Client: The target is Zmp:0000001268, from Teleostei.

Target sequence: MAIFKRVLFISSLMPLILSYPFYPPTCYTKVLSMARDLTQWAADLKRDPETSTCMARMPNLYIDVHNGCVMYKMSTYLQMVESLRQRRCAYTRDVRKLGVTMRQLFIIMSERCHGDLVFTGFDCSALER

Starting minibinder: MEKKLRFLKEDRKQLEKAEKNGDRDLLYFIINVLYSFLQIVDIPELEPYRETAEYYRENKKKVTFEEVKKMLDKMIEELEEIIKKQQ

In silico complex, binder last:
């Protein structure tokens, strides 16, 4: 085995080692990204002048994907979003999209991510503002 | 222990809701939550359920609402008994 072959092997392995973390995101990383985006989005809608009047009364949404009760809390929040539609209170496209995206996350967590999610907490307390 | 019992009782309520609506997506989530719970808690009386929960998680399409209800009810009974002995 020539030193040249050893150098080529090391050089070839370094990109593979460095590239290992770039393969397609796991279901967990997708869920985590969506939860962070939804948490921020709900907060933004509470501050947005177009939506804030009705959204200000919504509880603060924090989607903790490590909480075993997270989907129960999301379900409760979605019911509150539906009540905004029924009251015709600032039910904009953005509020509707928030609801749709939360429902997508619910499906992803229940169908695609079971087995990959690790729940480290089990807080089923009511949503609070 | 009281918080853990409250958690299991909430799962039981959600499972009944899922059964009423035929919501298998919620059933699968509950199975995963119970599996994770059993991996984290250090409660010897619940040890027998770890293998059962793992089986349900690996065989979710074959699992019935009734099977999960029976396991969850037994787990709740175990915790209620533990709390009763601590009083």
């Amino acid at each position: 085995m020539a030193i040249f072959k050893r150098v080529l092997f090391i050089s070839s392995l370094m990109p593979l080692i460095l590239s290992y973390p770039f393969y397609p995101p796991t279901c967990y990383t997708k869920v985590l990204s969506m939860a962070r985006d939804l948490t921020q989005w709900a907060a933004d809608l509470k501050r947005d002048p177009e939506t804030s009047t009705c959204m200000a009364r919504m509880p603060n949404l924090y989607i903790d994907v490590h909480n075993g009760c997270v989907m129960y809390k999301m379900s409760t929040y979605l019911q509150m979003v539906e009540s905004l539609r029924q009251r015709r209170c600032a039910y904009t496209r953005d509020v509707r999209k928030l609801g749709v995206t939360m429902r997508q996350l619910f499906i992803i967590m229940s169908e695609r991510c079971h087995g990959d999610l690790v729940f480290t907490g089990f807080d089923c307390s009511a949503l609070e503002r | 222990m009281e918080k853990k019992l409250r958690f299991l009782k909430e799962d039981r309520k959600q499972l009944e809701k899922a059964e009423k609506n035929g919501d298998r997506d919620l059933l699968y989530f509950i199975i995963n939550v119970l599996y994770s719970f059993l991996q984290i808690v250090d409660i010897p009386e619940l040890e027998p359920y770890r293998e059962t929960a793992e089986y349900y998680r690996e065989n979710k399409k074959k699992v019935t609402f009734e099977e999960v209800k029976k396991m969850l009810d037994k787990m709740i009974e175990e915790l209620e008994e533990i709390i009763k002995k601590q009083q």

Consultant: Every structure and binding outcome here is computed, and none comes from measurement.

Client: What does F7L/D25P do? The binder's Phe7 rests against the target's Cys69 and Phe122, and its Asp25 against Ser110 and Glu111.

Consultant: Computed binding goes down, and the variant has no reliable placement on the target. Leucine may fill less space than the ring, or proline may disturb helix 2.

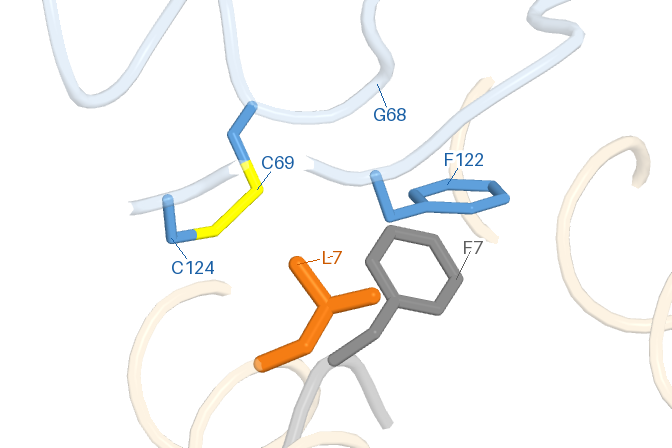
F7L beside the target's Gly68, Cys69, Phe122 and Cys124, with the old side chain gray, the new one orange and target residues blue. Dashes in these pictures mark polar contacts in a single prediction; the description keeps to bonds found in a majority of the models.

Client: And I40K/K60P? Ile40, in helix 2, touches the target's Thr120 and Phe122, while Lys60, in helix 3, touches its His114.

Consultant: Computed binding goes up, making this the working design. Lys40 still lies against Phe122, and Pro60 has no lasting contact. Lysine may offer its carbon chain to the ring while its charge stays in water, but this pair alone cannot assign credit.

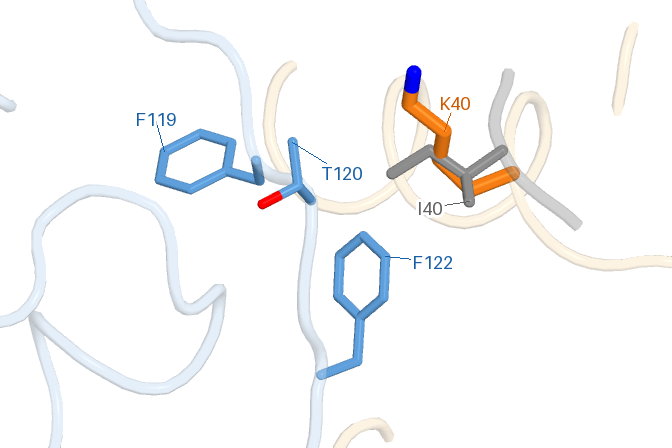
I40K with the target's Phe119, Thr120 and Phe122.

Client: What about E10I? Glu10, in helix 1, lies against the target's Tyr72 and Cys124.

Consultant: Computed binding drops sharply. Ile10 keeps both neighbors, and the binder's Phe7 also reaches Cys124, so the contacts don't explain it. A branched, greasy residue may fit this spot poorly.

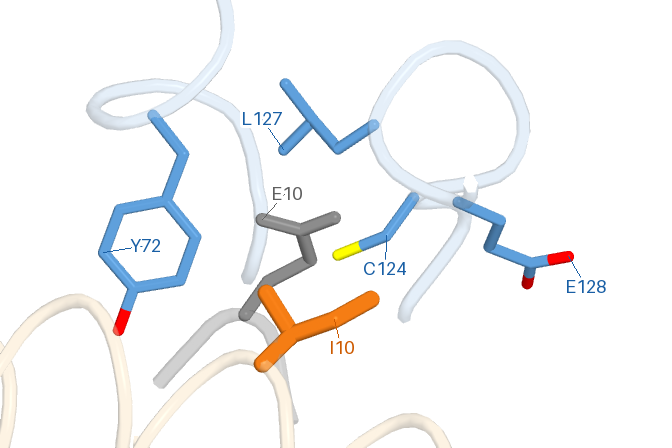
E10I with the target's Tyr72, Cys124, Leu127 and Glu128.

Client: How does E10Q fare at that same spot?

Consultant: Down goes computed binding, though less steeply. Gln10 touches the same two target residues and has nearly glutamate's shape, which suggests that having a charge matters here.

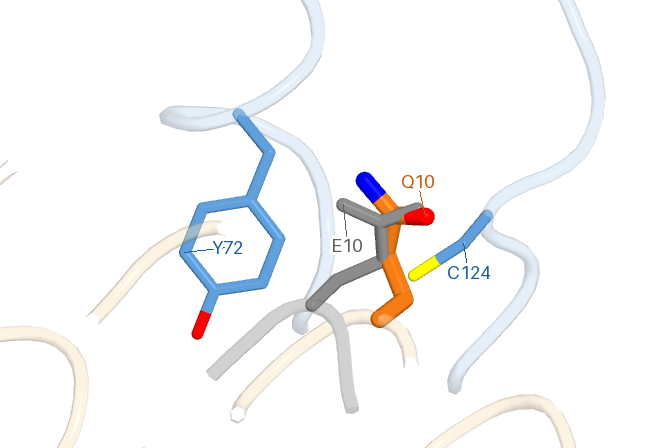
E10Q with the target's Tyr72 and Cys124.

Client: What of R6M/E10D? Besides Glu10's contacts, it involves Arg6, which forms a salt bridge with the target's Glu128.

Consultant: Computed binding falls a long way, with no dependable pose. Methionine cannot form that bridge, and aspartate is shorter than glutamate, so either could contribute.

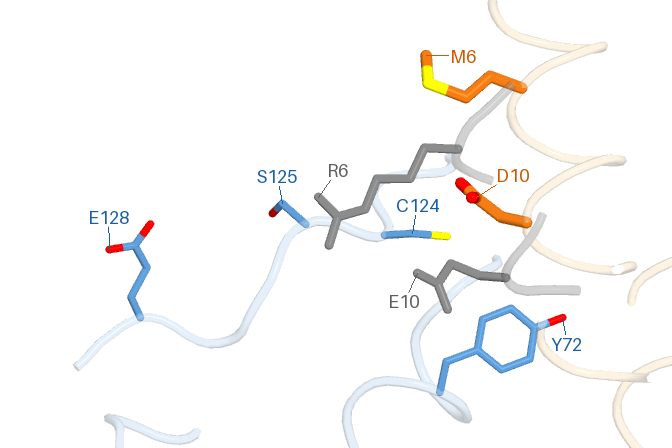
R6M/E10D with the target's Tyr72, Cys124, Ser125 and Glu128.

Client: And D25F? Asp25 touches the target's Glu111, which shares its negative charge.

Consultant: Computed binding goes down. Phe25 meets the target's Phe106, Ile107 and Glu111. The binder's Leu26 gains the target's Tyr72, while its Tyr28 loses His114. Perhaps that rearrangement costs more than removing the repulsion gains.

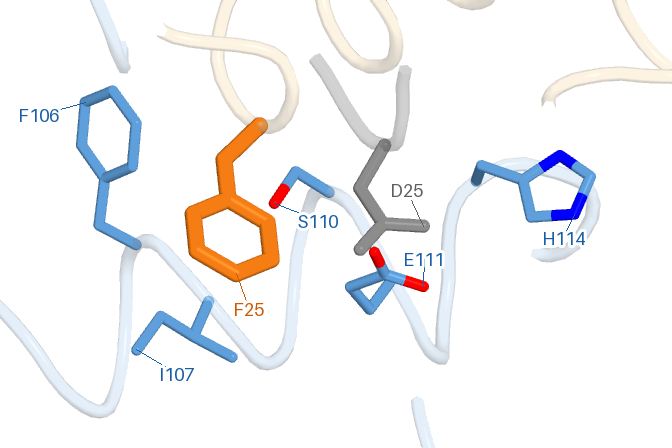
D25F with the target's Phe106, Ile107, Ser110, Glu111 and His114.

Client: What happens with K40I? Lys40 currently touches the target's Phe122.

Consultant: This lowers computed binding, even though Ile40 regains the target's Thr120. Since Pro60 stays in place, the comparison isolates lysine as the preferred residue at 40. More contact is not necessarily better.

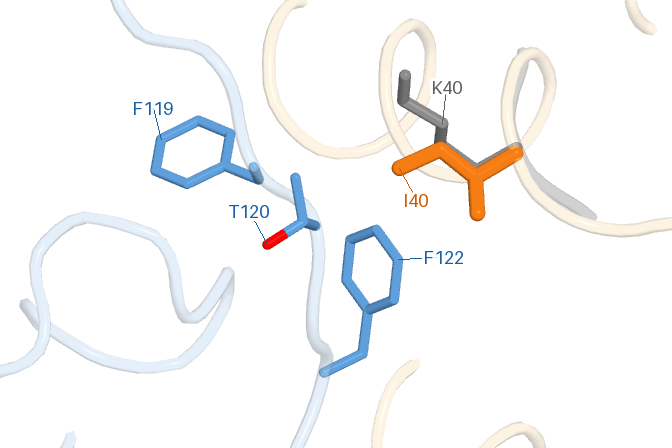
K40I with the target's Phe119, Thr120 and Phe122.

Client: How about E10K/K17I/P60R? Glu10 sits on the target's Tyr72 and Cys124, Lys17 grazes its Ser75 and Gln79, and Pro60 has no regular partner.

Consultant: Computed binding rises, and all three enter the working design. Lys10 keeps both neighbors, Ile17 brushes Gln79, and Arg60 just reaches the target's Glu111. The binder's Gln14 and Leu26 gain the target's Met71, and Gln14 hydrogen-bonds to Ser75. The binder's Tyr28 loses His114, and its Arg57 loses a bond to the target's Gly115 backbone. Added positive charge may suit the nearby acidic residues, but no single substitution can take the credit.

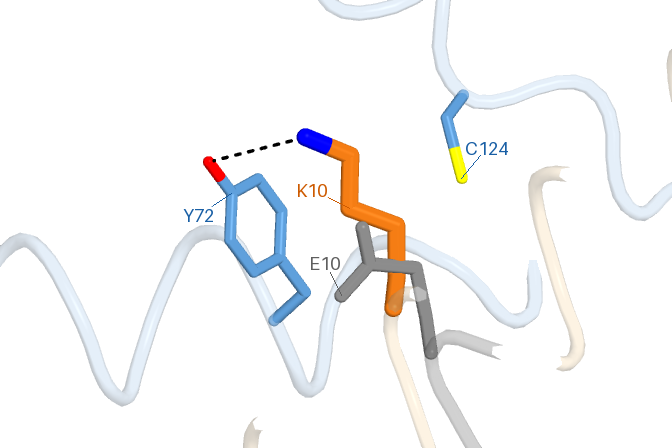
E10K with the target's Tyr72 and Cys124.

Client: And R60V, given Arg60's light touch on the target's Glu111?

Consultant: Computed binding goes down. Val60 makes no consistent contact, so arginine's attraction to the glutamate may help even with little direct contact.

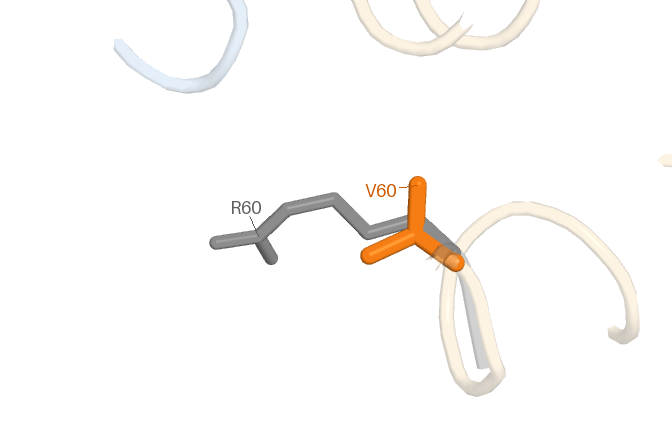
R60V, with the old binder overlaid on the new pose and no target residue near enough to draw.

Client: What does K10I/K40E do? Lys10 leans on the target's Tyr72 and Cys124, and Lys40 on its Phe122.

Consultant: The loss in computed binding is large, and the pose becomes uncertain. Isoleucine at 10 has already fared badly, and two positive charges give way to one negative, so both substitutions are suspects.

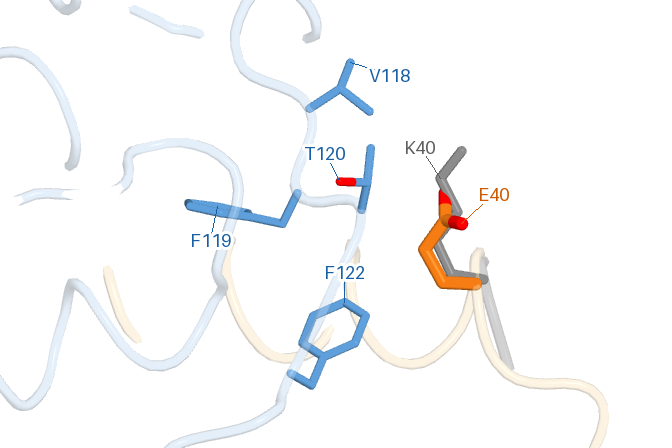
K40E overlaid on the earlier pose, with the target's Val118, Phe119, Thr120 and Phe122.

Client: What about V33N? Val33, in helix 2, nestles against the target's Gly68, Met71 and Phe119.

Consultant: Computed binding plunges, leaving no credible pose. Asparagine probably has to shed water to enter this nonpolar patch and finds too few hydrogen bonds in return.

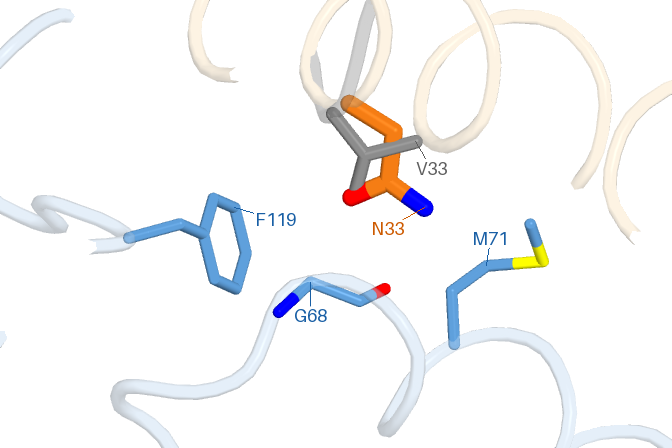
V33N overlaid on the earlier pose, with the target's Gly68, Met71 and Phe119.

Client: And F29Y/V33I? Along with that valine, it changes Phe29, which touches the target's Met71, Phe106, Met109, Ser110 and Phe119.

Consultant: Computed binding goes far down. Tyr29 hydrogen-bonds to the target's Gly68 backbone and touches Met71, Tyr72 and Phe119, leaving the other three. Ile33 trades Met71 for Tyr72. The binder's Asp11 gains a bond to Tyr72, but its Gln14, Leu26 and Ile30 all lose Met71. Two slightly larger side chains seem to displace a snug core.

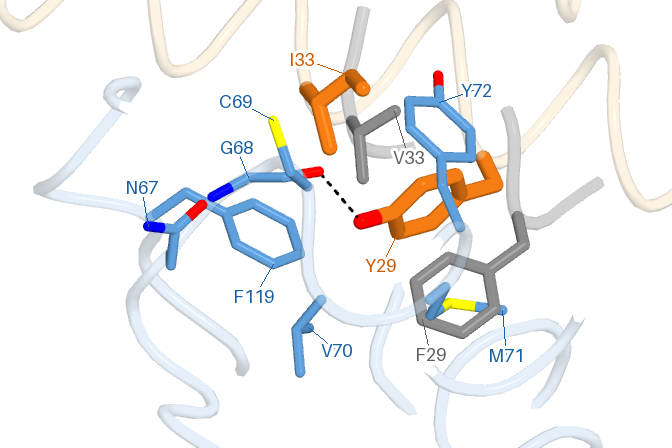
F29Y/V33I with the target's Gly68, Met71, Tyr72, Phe119 and neighbors.

Client: How does L26Y/F29E/N32R fare? Leu26 shares the target's Met71 and Phe106 with Phe29, and Asn32 hydrogen-bonds to its Ser110 backbone.

Consultant: It brings a steep fall in computed binding and no trustworthy pose. Burying a charge at 29 is a likely cause, although extra bulk at 26 or losing Asn32's bond could also matter.

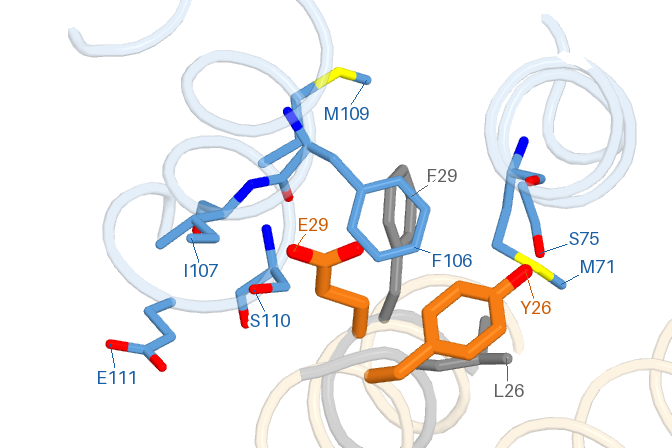
L26Y/F29E overlaid on the earlier pose, with target residues including Met71, Phe106, Met109 and Ser110.

Client: What of F7Y/Q14E? Phe7 touches the target's Gly68, Cys69, Phe122 and Cys124. Gln14 touches its Met71 and Tyr72 and bonds to Ser75.

Consultant: Computed binding is much lower, with no clear placement. Tyrosine's hydroxyl may crowd its pocket, while glutamate loses the amide's hydrogen-bond donor and puts a charge beside Met71. Their effects can't be separated.

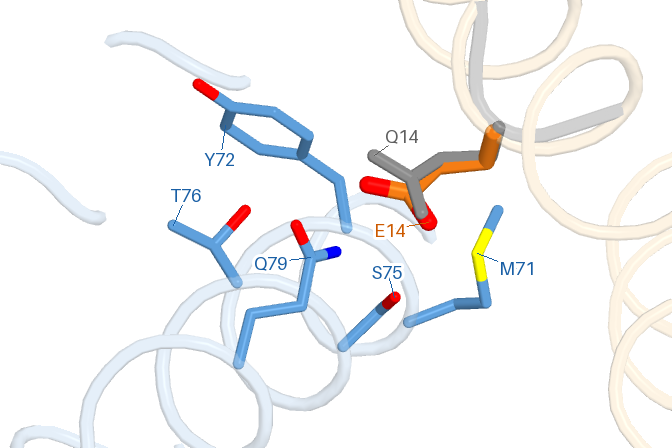
Q14E overlaid on the earlier pose, with the target's Met71, Tyr72, Ser75, Thr76 and Gln79.

Client: And D11V/F29Y/R60M? Asp11 grazes the target's Met71, Phe29 fills the patch between Met71, Phe106 and Phe119, and Arg60 grazes Glu111.

Consultant: Computed binding goes down heavily, and the pose is unresolved. Tyr29 and the loss of Arg60 each appear in earlier setbacks, so this says little about Val11.

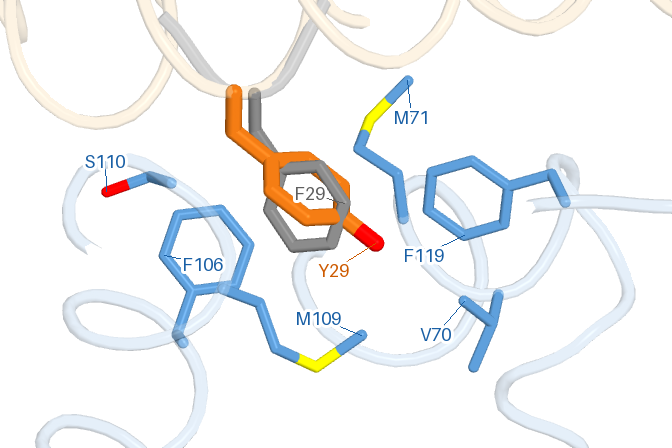
F29Y overlaid on the earlier pose, with target residues including Met71, Phe106, Met109 and Phe119.

Client: What does D25Y do? Asp25 still sits near the like charge of the target's Glu111.

Consultant: Computed binding goes up, and Tyr25 joins the working design. It lies against the target's Ile107 and Glu111. Removing the repulsion can't be the whole explanation, since phenylalanine does that too. The hydroxyl may suit this partly polar edge, though the two rings are compared in different working designs.

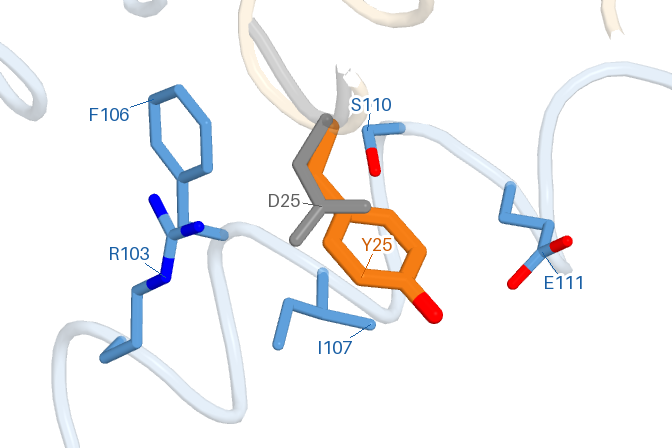
D25Y with the target's Arg103, Phe106, Ile107, Ser110 and Glu111.

Client: How about F7I/F29Y/K40I? Phe7 touches the target's Gly68, Cys69 and Phe122, Phe29 keeps its five partners, and Lys40 skims the target's Val118, Phe119, Thr120 and Phe122.

Consultant: Computed binding sinks sharply. Ile7 touches Phe122 and Cys124, Tyr29 keeps only Met71 and Phe119, and Ile40 meets Thr120 and Phe122. The binder's Lys3 loses its salt bridge to the target's Asp123, and its Leu26 loses Phe106. Both aromatic anchors appear loosened, though Tyr29 never appears without other substitutions.

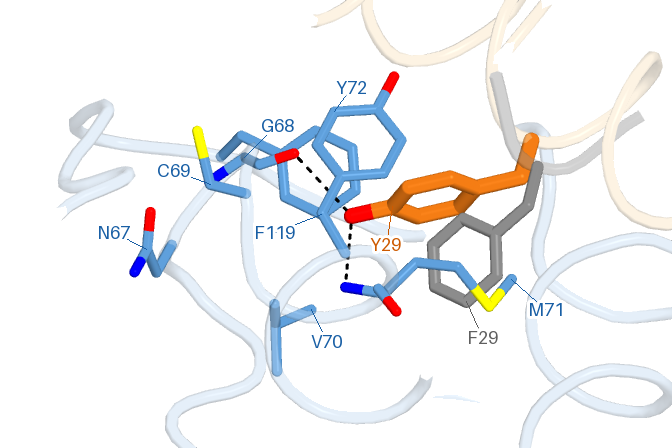
F29Y with the target's Gly68, Met71, Tyr72, Phe119 and neighbors.

Client: And Q14L/I30T? Both residues touch the target's Met71, and Gln14 also touches Tyr72 and bonds to Ser75.

Consultant: There is a large drop in computed binding. Leu14 keeps Met71 and Tyr72 but cannot bond to Ser75, and Thr30 has no stable contact. The binder's Leu26 and Val33 lose Met71, and its Asn32 loses a bond to the target's Met109 backbone. New contacts from the binder's Lys10 to Cys124 and Lys13 to Tyr72 apparently don't make up for the loosened core.

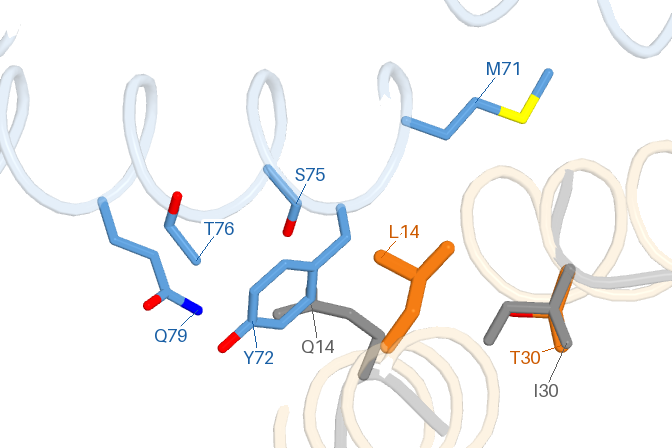
Q14L/I30T with the target's Met71, Tyr72, Ser75, Thr76 and Gln79.

Client: Which design is best overall?

Consultant: It carries E10K/K17I/D25Y/I40K/K60R relative to the start. Its computed binding is far higher, and its interface is predicted with confidence.

Final sequence: MEKKLRFLKKDRKQLEIAEKNGDRYLLYFIINVLYSFLQKVDIPELEPYRETAEYYRENRKKVTFEEVKKMLDKMIEELEEIIKKQQ

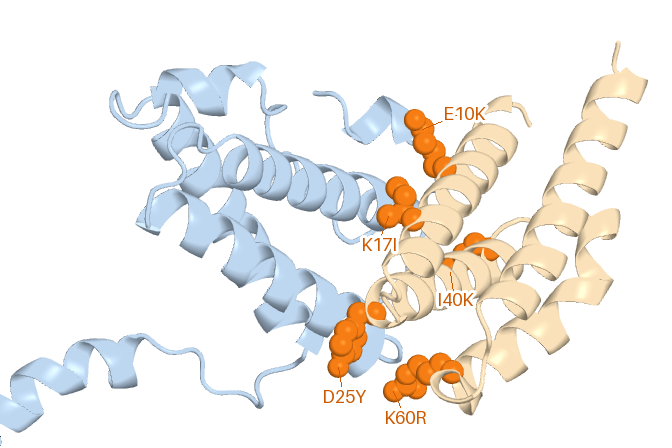
The final complex, with the target pale blue, the binder pale orange and side chains that differ from the start as orange spheres.

Client: What does this target want from a binder?

Consultant: The predictions favor a close-fitting nonpolar core. The binder's Leu26, Phe29, Ile30 and Val33 surround the target's Met71, with Phe29 also reaching Phe106 and Phe119, while the binder's Phe7, Phe37 and Val41 cover Phe122.

Around that core, they favor hydrogen bonds from the binder's Gln14 to the target's Ser75, Lys10 to Tyr72, Asn32 to the Met109 and Ser110 backbone, and Arg57 to His114. Salt bridges join the binder's Lys3 and Asp23 to the target's Asp123 and Arg103. At the rim, tyrosine suits position 25, and long, positive side chains suit 10, 40 and 60.

They disfavor asparagine at 33, isoleucine at 10 or 40 and valine at 60. Variants that replace Phe7, Gln14 or Phe29 all lose computed binding too, although that evidence comes only from combined substitutions.